Researcher: The target is a DUF3168 domain-containing protein from Budvicia aquatica, possibly just one domain of it, and the binder is a nanobody.

Target sequence: MIELQVKAELEKLTGLEVYPLSRPDDINECIVYIPISDPAVETGFVRTGLVALRLQVDFYCIDYEEARAHDRAVWNAWKNITHGKIGAKSVQYVTRGGKIERRYSDASPSGIFCISRDFIIYHDEDSE

Starting nanobody: EVQLVESGGGLVQAGGSLRLSCVASGITLEDDNVAWYRQPPGNERDWVATIFKGFTHYADSVKGRFTVSRDNAKNTLYLQMNSLEPEDTATYYCWDDDNDIWGQGTLVTVSS

Predicted structure:
Amino acid sequence: MIELQVKAELEKLTGLEVYPLSRPDDINECIVYIPISDPAVETGFVRTGLVALRLQVDFYCIDYEEARAHDRAVWNAWKNITHGKIGAKSVQYVTRGGKIERRYSDASPSGIFCISRDFIIYHDEDSE
Amino acid sequence: EVQLVESGGGLVQAGGSLRLSCVASGITLEDDNVAWYRQPPGNERDWVATIFKGFTHYADSVKGRFTVSRDNAKNTLYLQMNSLEPEDTATYYCWDDDNDIWGQGTLVTVSS
């Protein structure tokens, strides 16, 4: 599954642990990925063989600038993919969506910062 | 005029080192998200390294061999490349994300 390749790539890029769907309790610094949708990409009457995976990526850090740096680094790594790969999976290209920045003060006096970023990953349905 | 100018490319033997420079004019690089990319002959442009504030990130293929840095007084981005391999042969570009400006590139050729 492409999500597992994305998980591994995010771990390599950032050095943070990466979890699906939700942040584990007691973990203040990590990445969470959330698959939102994966519709087939069609143009008129023609199937393209592409799937548009919308993936929300949450960067949790106690240092706000570090969270911003991770978000930027992931985009830098993916912005120029054209008929390339993420891990072992073929990827046609990636677009970057909007972001939401939040601070959760309950966990500590300084709080925990989260940057949530949407990426849309266009990949072949037959990709490994 | 706003521009980025790379320099320091050339021919080097495998195992050797080069230091690339990217000098900015018309903009200030301090606090910008700036990066190095490379385009191997006949291939797509690949990300190499990023610096944002004091944080650096590296492509897996260059970790431990390349170091990105910035000299704010000289408004210059650097890429120190050590233990060069033939697969590092490419045109190297610097990029400022905040201004969406690319340099013209500098060619690095690593011979075996």
């Amino acid at each position: 599954m492409i999500e597992l390749q994305v998980k591994a790539e995010l771990e390599k890029l950032t050095g943070l642990e990466v979890y699906p769907l939700s942040r584990p309790d007691d973990i203040n610094e990590c990445i969470v990925y959330i698959p939102i949708s994966d519709p087939a990409v069609e143009t008129g009457f023609v199937r393209t063989g592409l799937v548009a995976l919308r993936l929300q990526v949450d960067f949790y850090c106690i240092d706000y600038e570090e969270a911003r740096a991770h978000d930027r680094a992931v985009w830098n790594a993916w912005k120029n993919i054209t008929h390339g790969k993420i891990g072992a999976k073929s990827v046609q290209y990636v677009t970057r969506g909007g972001k939401i920045e939040r601070r959760y003060s309950d966990a500590s006096p300084s709080g925990i910062f989260c940057i949530s970023r949407d990426f849309i990953i266009y990949h072949d349905e037959d990709s490994e | 005029e706003v521009q980025l100018v790379e320099s320091g490319g050339g021919l080097v033997q495998a195992g050797g080192s080069l230091r690339l420079s990217c000098v900015a004019s018309g903009i200030t690089l301090e606090d910008d998200n700036v990066a190095w990319y490379r385009q191997p002959p006949g291939n797509e442009r690949d990300w190499v390294a990023t610096i944002f504030k004091g944080f650096t990130h590296y492509a897996d293929s260059v970790k431990g061999r390349f170091t990105v840095s910035r000299d704010n007084a000289k408004n210059t981005l650097y890429l120190q490349m050590n233990s060069l391999e033939p697969e590092d042969t490419a045109t190297y570009y610097c990029w400022d994300d905040d201004n969406d400006i690319w340099g013209q590139g500098t060619l690095v050729t690593v011979s075996s």

Where is the site?

Modeller: Mostly on the target's helices, spanning E65 to K79, with K12 and L13 alongside and loop residue N80 at the edge. Numbering is sequential along each chain, with no antibody scheme. All structures and binding outcomes here are computer predictions, not measurements. Each round mutates the template, meaning the best nanobody so far.

Researcher: Say what F52Y, in CDR2, does to the interaction with the target.

Modeller: It is predicted to tighten it. Phenylalanine rests against the target's R68, A69 and R72. Tyrosine keeps those contacts and adds a hydrogen bond from its hydroxyl to the target's E65, a plausible source of the gain. F52Y enters the template.

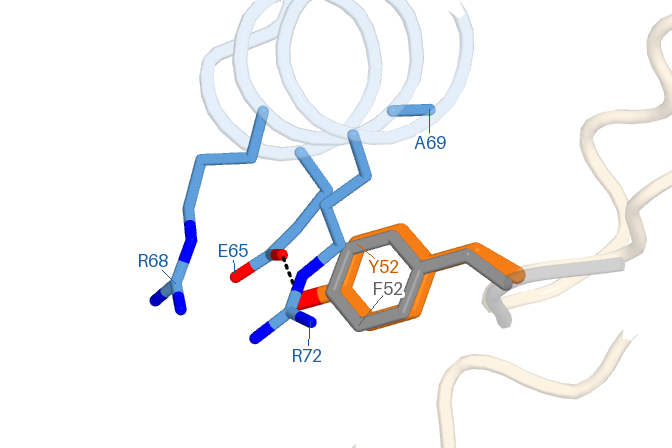
F52Y beside target E65, R68, A69 and R72, with the old side chain gray, the new one orange and target residues blue. The close-ups each come from a single predicted structure, whose polar contacts are dashed; the text counts only contacts that most of the models share.

Researcher: Suppose someone swaps in Y52W. Is that an upgrade for binding?

Modeller: No, a predicted downgrade. Tryptophan covers the same patch and touches the target's E65 but loses the hydrogen bond to it. The larger ring may simply fit less well.

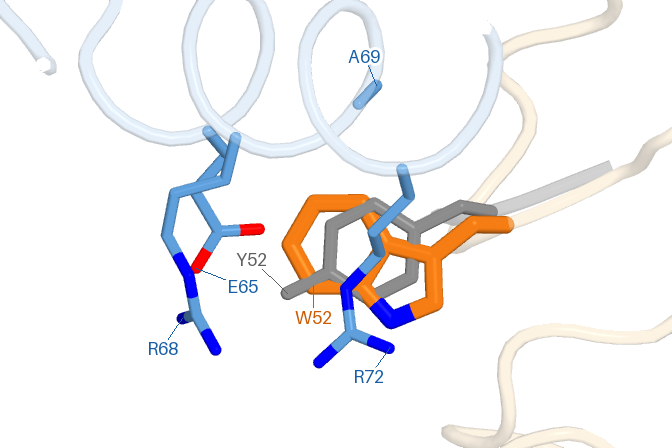
Y52W with target E65, R68, A69 and R72.

Researcher: Does T50L, also in CDR2, weaken binding?

Modeller: Yes, sharply, in the prediction. Threonine hydrogen-bonds to the target's N76, while the leucine variant finds no reliable pose. Leucine cannot make that bond and may crowd the helix.

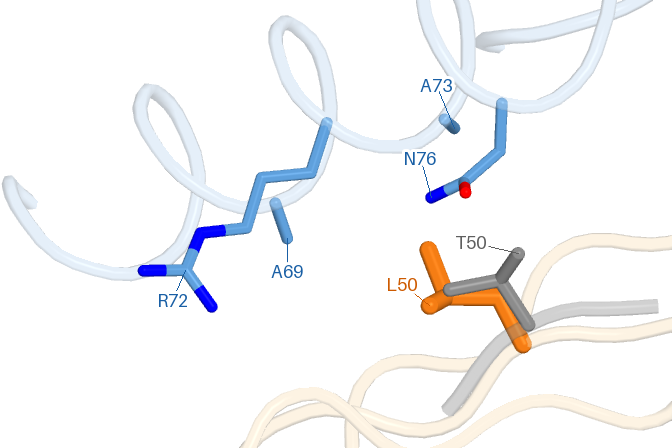
T50L with target A69, R72, A73 and N76.

Researcher: What does D98L, in CDR3, do to the interaction?

Modeller: It loosens the modelled interaction. Aspartate forms a salt bridge with the target's R72, whereas leucine makes no lasting contact. The nanobody's N33 gains a hydrogen bond to the target's N76, but that apparently cannot replace the charge pair.

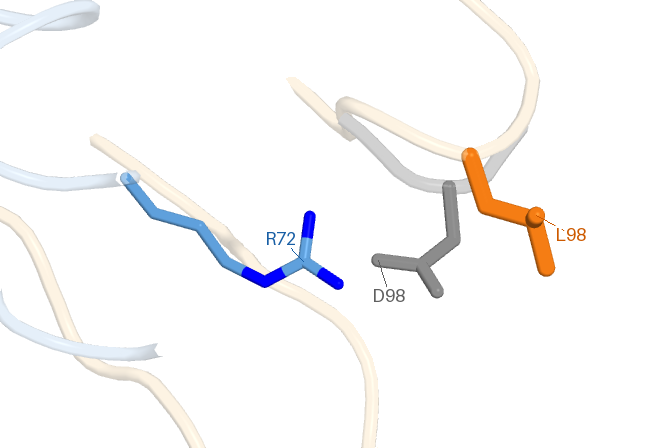
D98L with target R72.

Researcher: Would N33W, in CDR1, be an upgrade?

Modeller: No, a large predicted downgrade. Asparagine lies against the target's R72, and with tryptophan no convincing complex emerges. There is probably too little room for it.

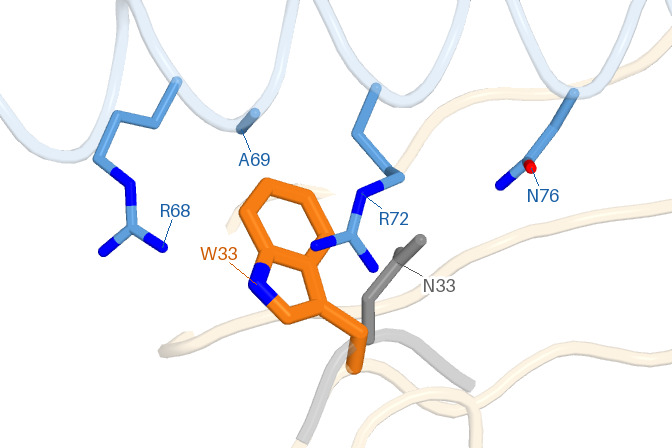
N33W with target R68, A69, R72 and N76.

Researcher: Does K53R, in CDR2, weaken binding?

Modeller: Yes, it is expected to. Both side chains are positive and both touch the target's E65, so the contacts don't explain the loss.

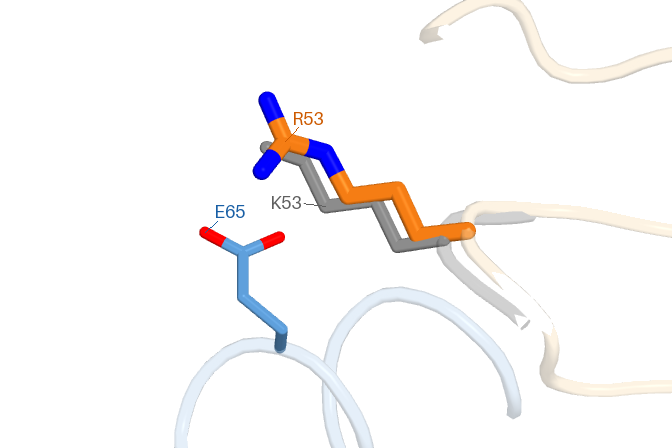
K53R with target E65.

Researcher: Say what Y52V does to the interaction.

Modeller: It is predicted to loosen it greatly, leaving the pose uncertain. Short, branched valine presumably cannot span the target's R68, A69 and R72 as the ring does, or reach E65.

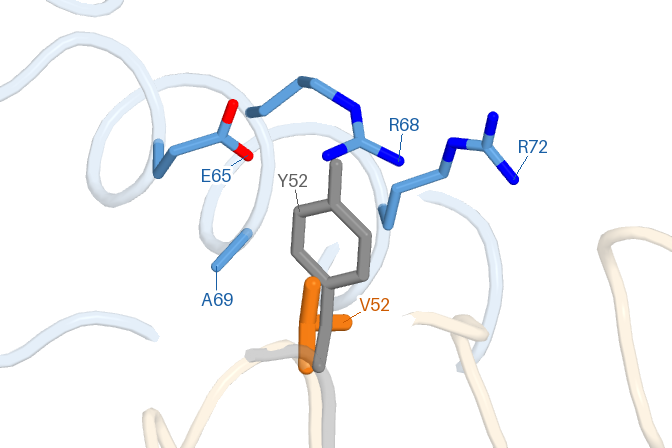
Y52V with target E65, R68, A69 and R72.

Researcher: Suppose someone swaps in Y52K. An upgrade?

Modeller: No, a steep computed downgrade, with no dependable pose. Lysine could in principle pair with the target's E65, but it gives up the ring and brings positive charge near R68 and R72.

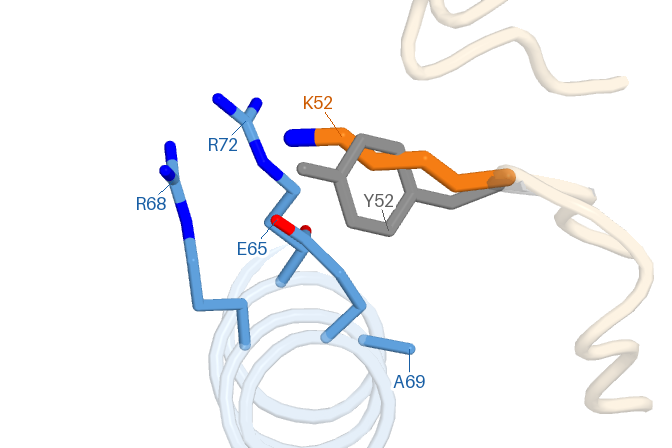
Y52K laid onto the earlier design's pose, with target E65, R68, A69 and R72.

Researcher: Does Y52Q weaken binding?

Modeller: Yes, predicted binding falls a long way, and the placement is again unclear. Glutamine is neutral and can hydrogen-bond, so its result suggests that what matters is tyrosine's flat face against the target's arginines.

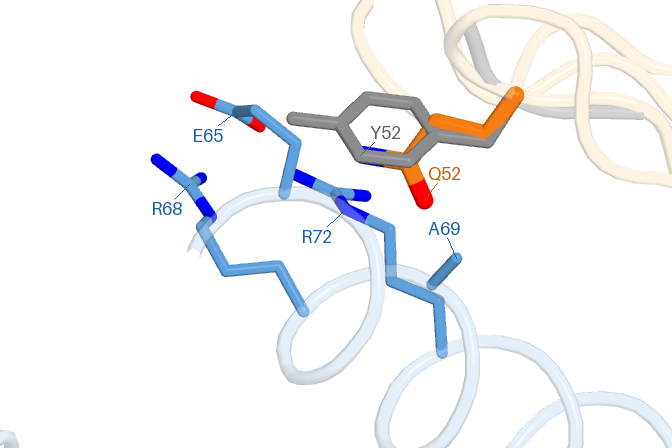
Y52Q laid onto the earlier design's pose, with target E65, R68, A69 and R72.

Researcher: What does F55G, in CDR2, do to the interaction?

Modeller: It loosens it severely in the prediction, and no clear pose remains. Phenylalanine covers the target's E65, E66 and A69. Glycine removes that surface and may make the loop floppier too.

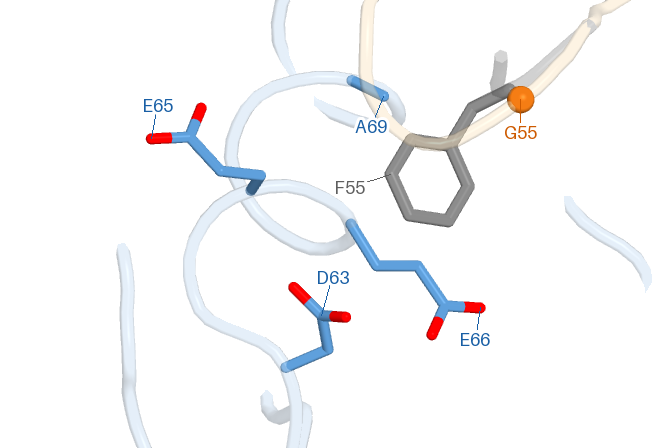
F55G laid onto the earlier design's pose, with target D63, E65, E66 and A69.

Researcher: Is H57Y, in CDR2, an upgrade?

Modeller: Yes, a predicted upgrade. Histidine sits against the target's A69, H70 and A73 and hydrogen-bonds to H70. Tyrosine keeps all that, reaches L13 and adds a hydrogen bond to the H70 backbone, so its extra length seems useful. The nanobody's N33 also gains a bond to the target's N76. H57Y joins the template.

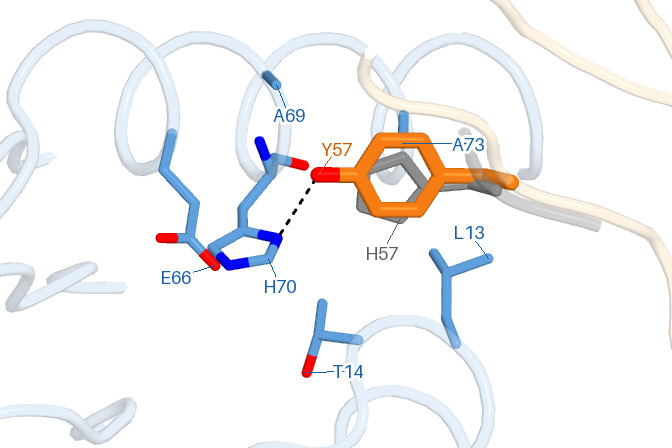
H57Y with target L13, T14, E66, A69, H70 and A73.

Researcher: Does Y57N weaken binding?

Modeller: Yes, heavily, by prediction, and the nanobody has no settled placement. Asparagine is polar but probably too short to bridge the target's L13 and H70 as tyrosine does.

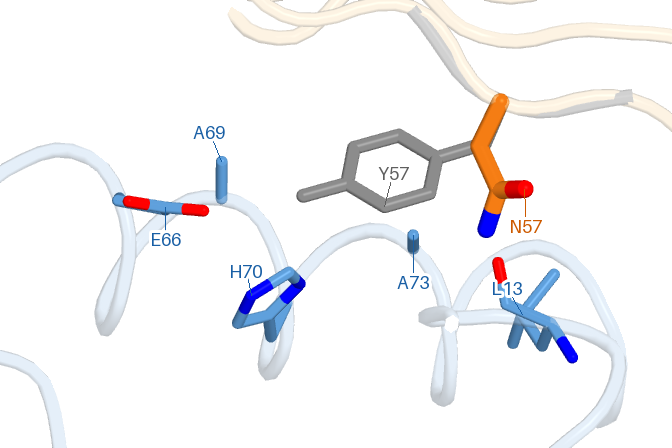
Y57N laid onto the earlier design's pose, with target L13, E66, A69, H70 and A73.

Researcher: Say what N33G does to the interaction.

Modeller: It tightens the computed interaction. Asparagine contacts the target's R72 and hydrogen-bonds to N76, while glycine only grazes R72. The nanobody's D97 now bonds to N76 instead, and its K53 leaves the target's E65. Clearing space may let CDR3 settle against the helix, which fits the tryptophan result. N33G is carried forward.

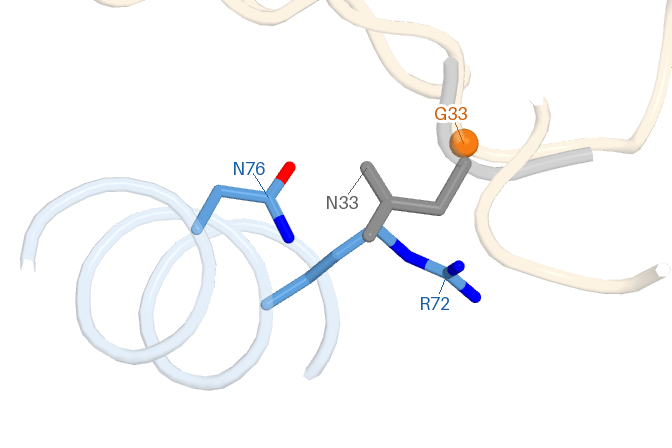
N33G with target R72 and N76.

Researcher: Suppose someone swaps in D97P, in CDR3. An upgrade?

Modeller: No, a major predicted downgrade. Aspartate lies against the target's R72, forms a salt bridge with it and hydrogen-bonds to N76. Proline merely brushes R72, W75 and N76. Other contacts shift, including a new salt bridge from the nanobody's D100 to the target's K79, but they don't appear to compensate.

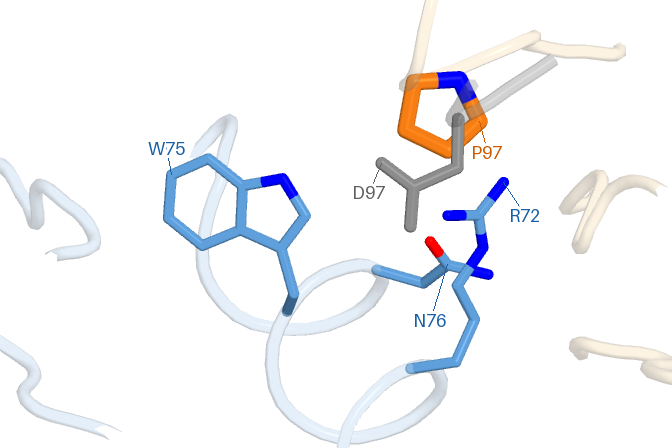
D97P with target R72, W75 and N76, the old binder laid onto the new pose.

Researcher: Does D97Y weaken binding?

Modeller: Yes, it is expected to, and badly, with no trustworthy pose. Tyrosine is bulky and lacks the negative charge that likely anchors this position to the target's R72.

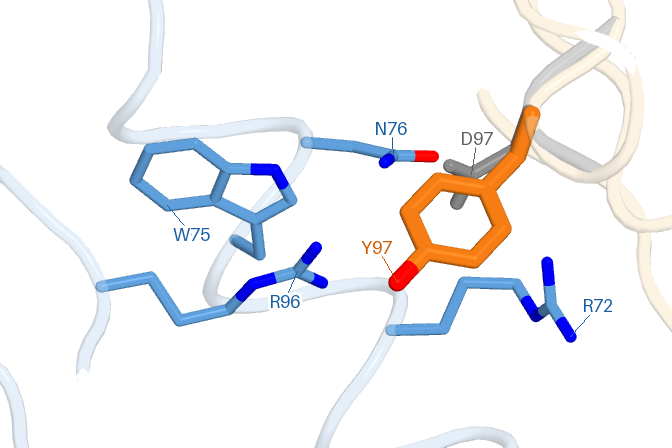
D97Y laid onto the earlier design's pose, with target R72, W75, N76 and R96.

Researcher: What does Y57L do to the interaction?

Modeller: It loosens the modelled interaction greatly. Leucine still meets the target's A69, H70 and A73, and touches T14 in place of L13, but the hydrogen bonds to H70 are gone. Hydrophobic contact alone seems insufficient.

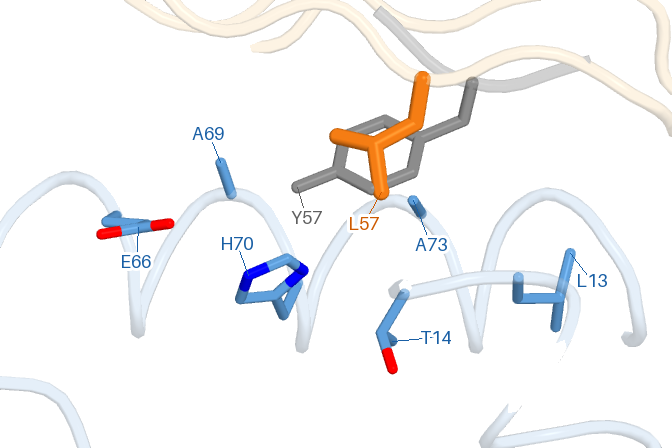
Y57L with target L13, T14, E66, A69, H70 and A73.

Researcher: Would Y52F be an upgrade on this template?

Modeller: No, more of a wash in the prediction. Tyrosine now hydrogen-bonds to the target's E65 and R68. Phenylalanine loses those bonds but keeps the contacts with R68, A69 and R72. The hydroxyl that helped earlier looks dispensable here, perhaps because the rest of the interface has improved. The template keeps Y52.

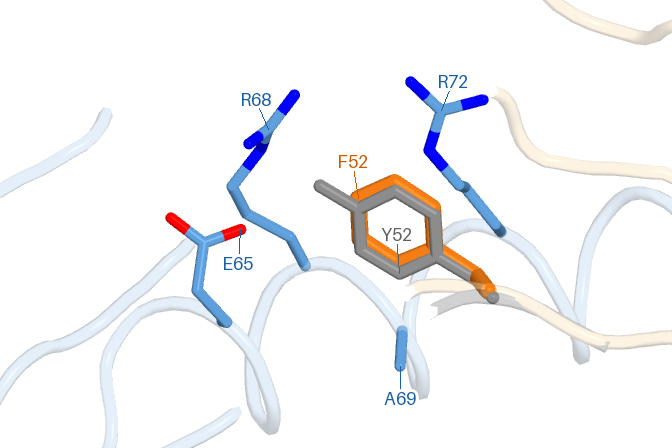
Y52F with target E65, R68, A69 and R72.

Researcher: Does Y57F weaken binding?

Modeller: Yes, predicted binding drops steeply, and no firm pose is found. Only the hydroxyl is removed, which points to the hydrogen bonds with the target's H70 as important. The same chemical change can cost little at one position and a great deal at another.

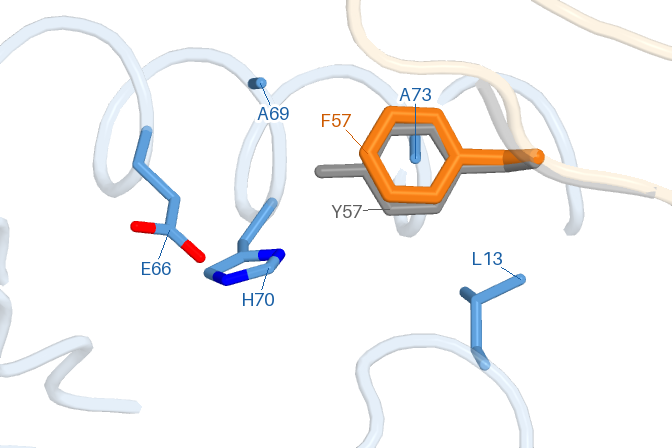
Y57F laid onto the earlier design's pose, with target L13, E66, A69, H70 and A73.

Researcher: Say what D97E does to the interaction.

Modeller: Nothing notable; the predicted interaction holds. Glutamate keeps the salt bridge to the target's R72 and the hydrogen bond to N76. It adds a bridge to the target's R96 but lies less closely against R72. Charge seems to matter more than length, and D97 stays.

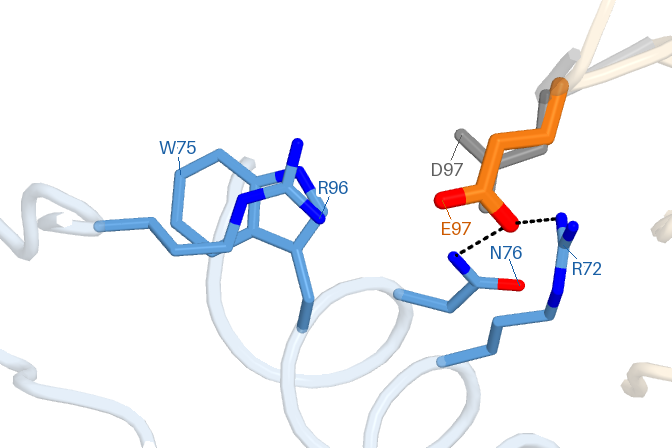
D97E with target R72, W75, N76 and R96.

Researcher: Which design is best overall?

Modeller: The one carrying N33G, F52Y and H57Y. It is predicted to bind far better than the starting nanobody, and its interface is modelled with confidence.

Final sequence: EVQLVESGGGLVQAGGSLRLSCVASGITLEDDGVAWYRQPPGNERDWVATIYKGFTYYADSVKGRFTVSRDNAKNTLYLQMNSLEPEDTATYYCWDDDNDIWGQGTLVTVSS

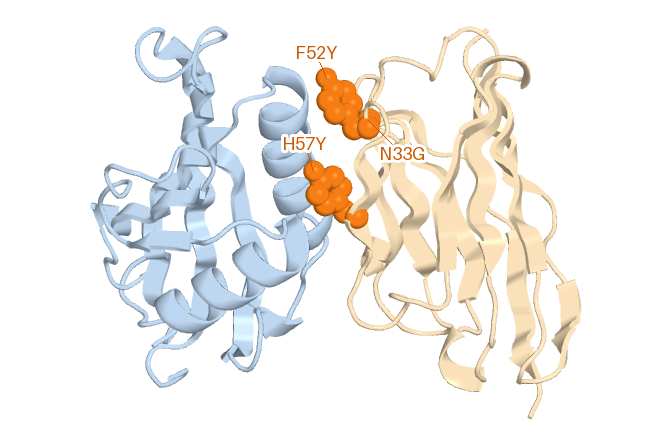
The whole final complex, target pale blue and binder pale orange, with side chains that differ from the start as orange spheres.

Researcher: So what does this target want from a binder?

Modeller: The predictions favor CDR2 rings laid along the target's helix. Binder position 52 suits tyrosine or phenylalanine over the target's R68, A69 and R72, with F55 covering E65, E66 and A69. Position 57 suits a ring that can hydrogen-bond to the target's H70, with tyrosine ahead of histidine.

They also favor acidic residues at binder positions 97 and 98 facing the target's R72, with aspartate or glutamate serving at 97. Near the target's N76, they favor small, polar T50 and the room left by G33. Framework residues Y37 and W47, along with W95 in CDR3, touch the target's L13 and its stretch from N76 to N80, though no round tests them.

The changes to avoid, going by the predictions, are bulk at binder positions 33 and 50, losing the ring at 52 or 55, tryptophan at 52, arginine at 53, a short or purely hydrophobic side chain at 57, and removing either CDR3 charge that pairs with the target's R72.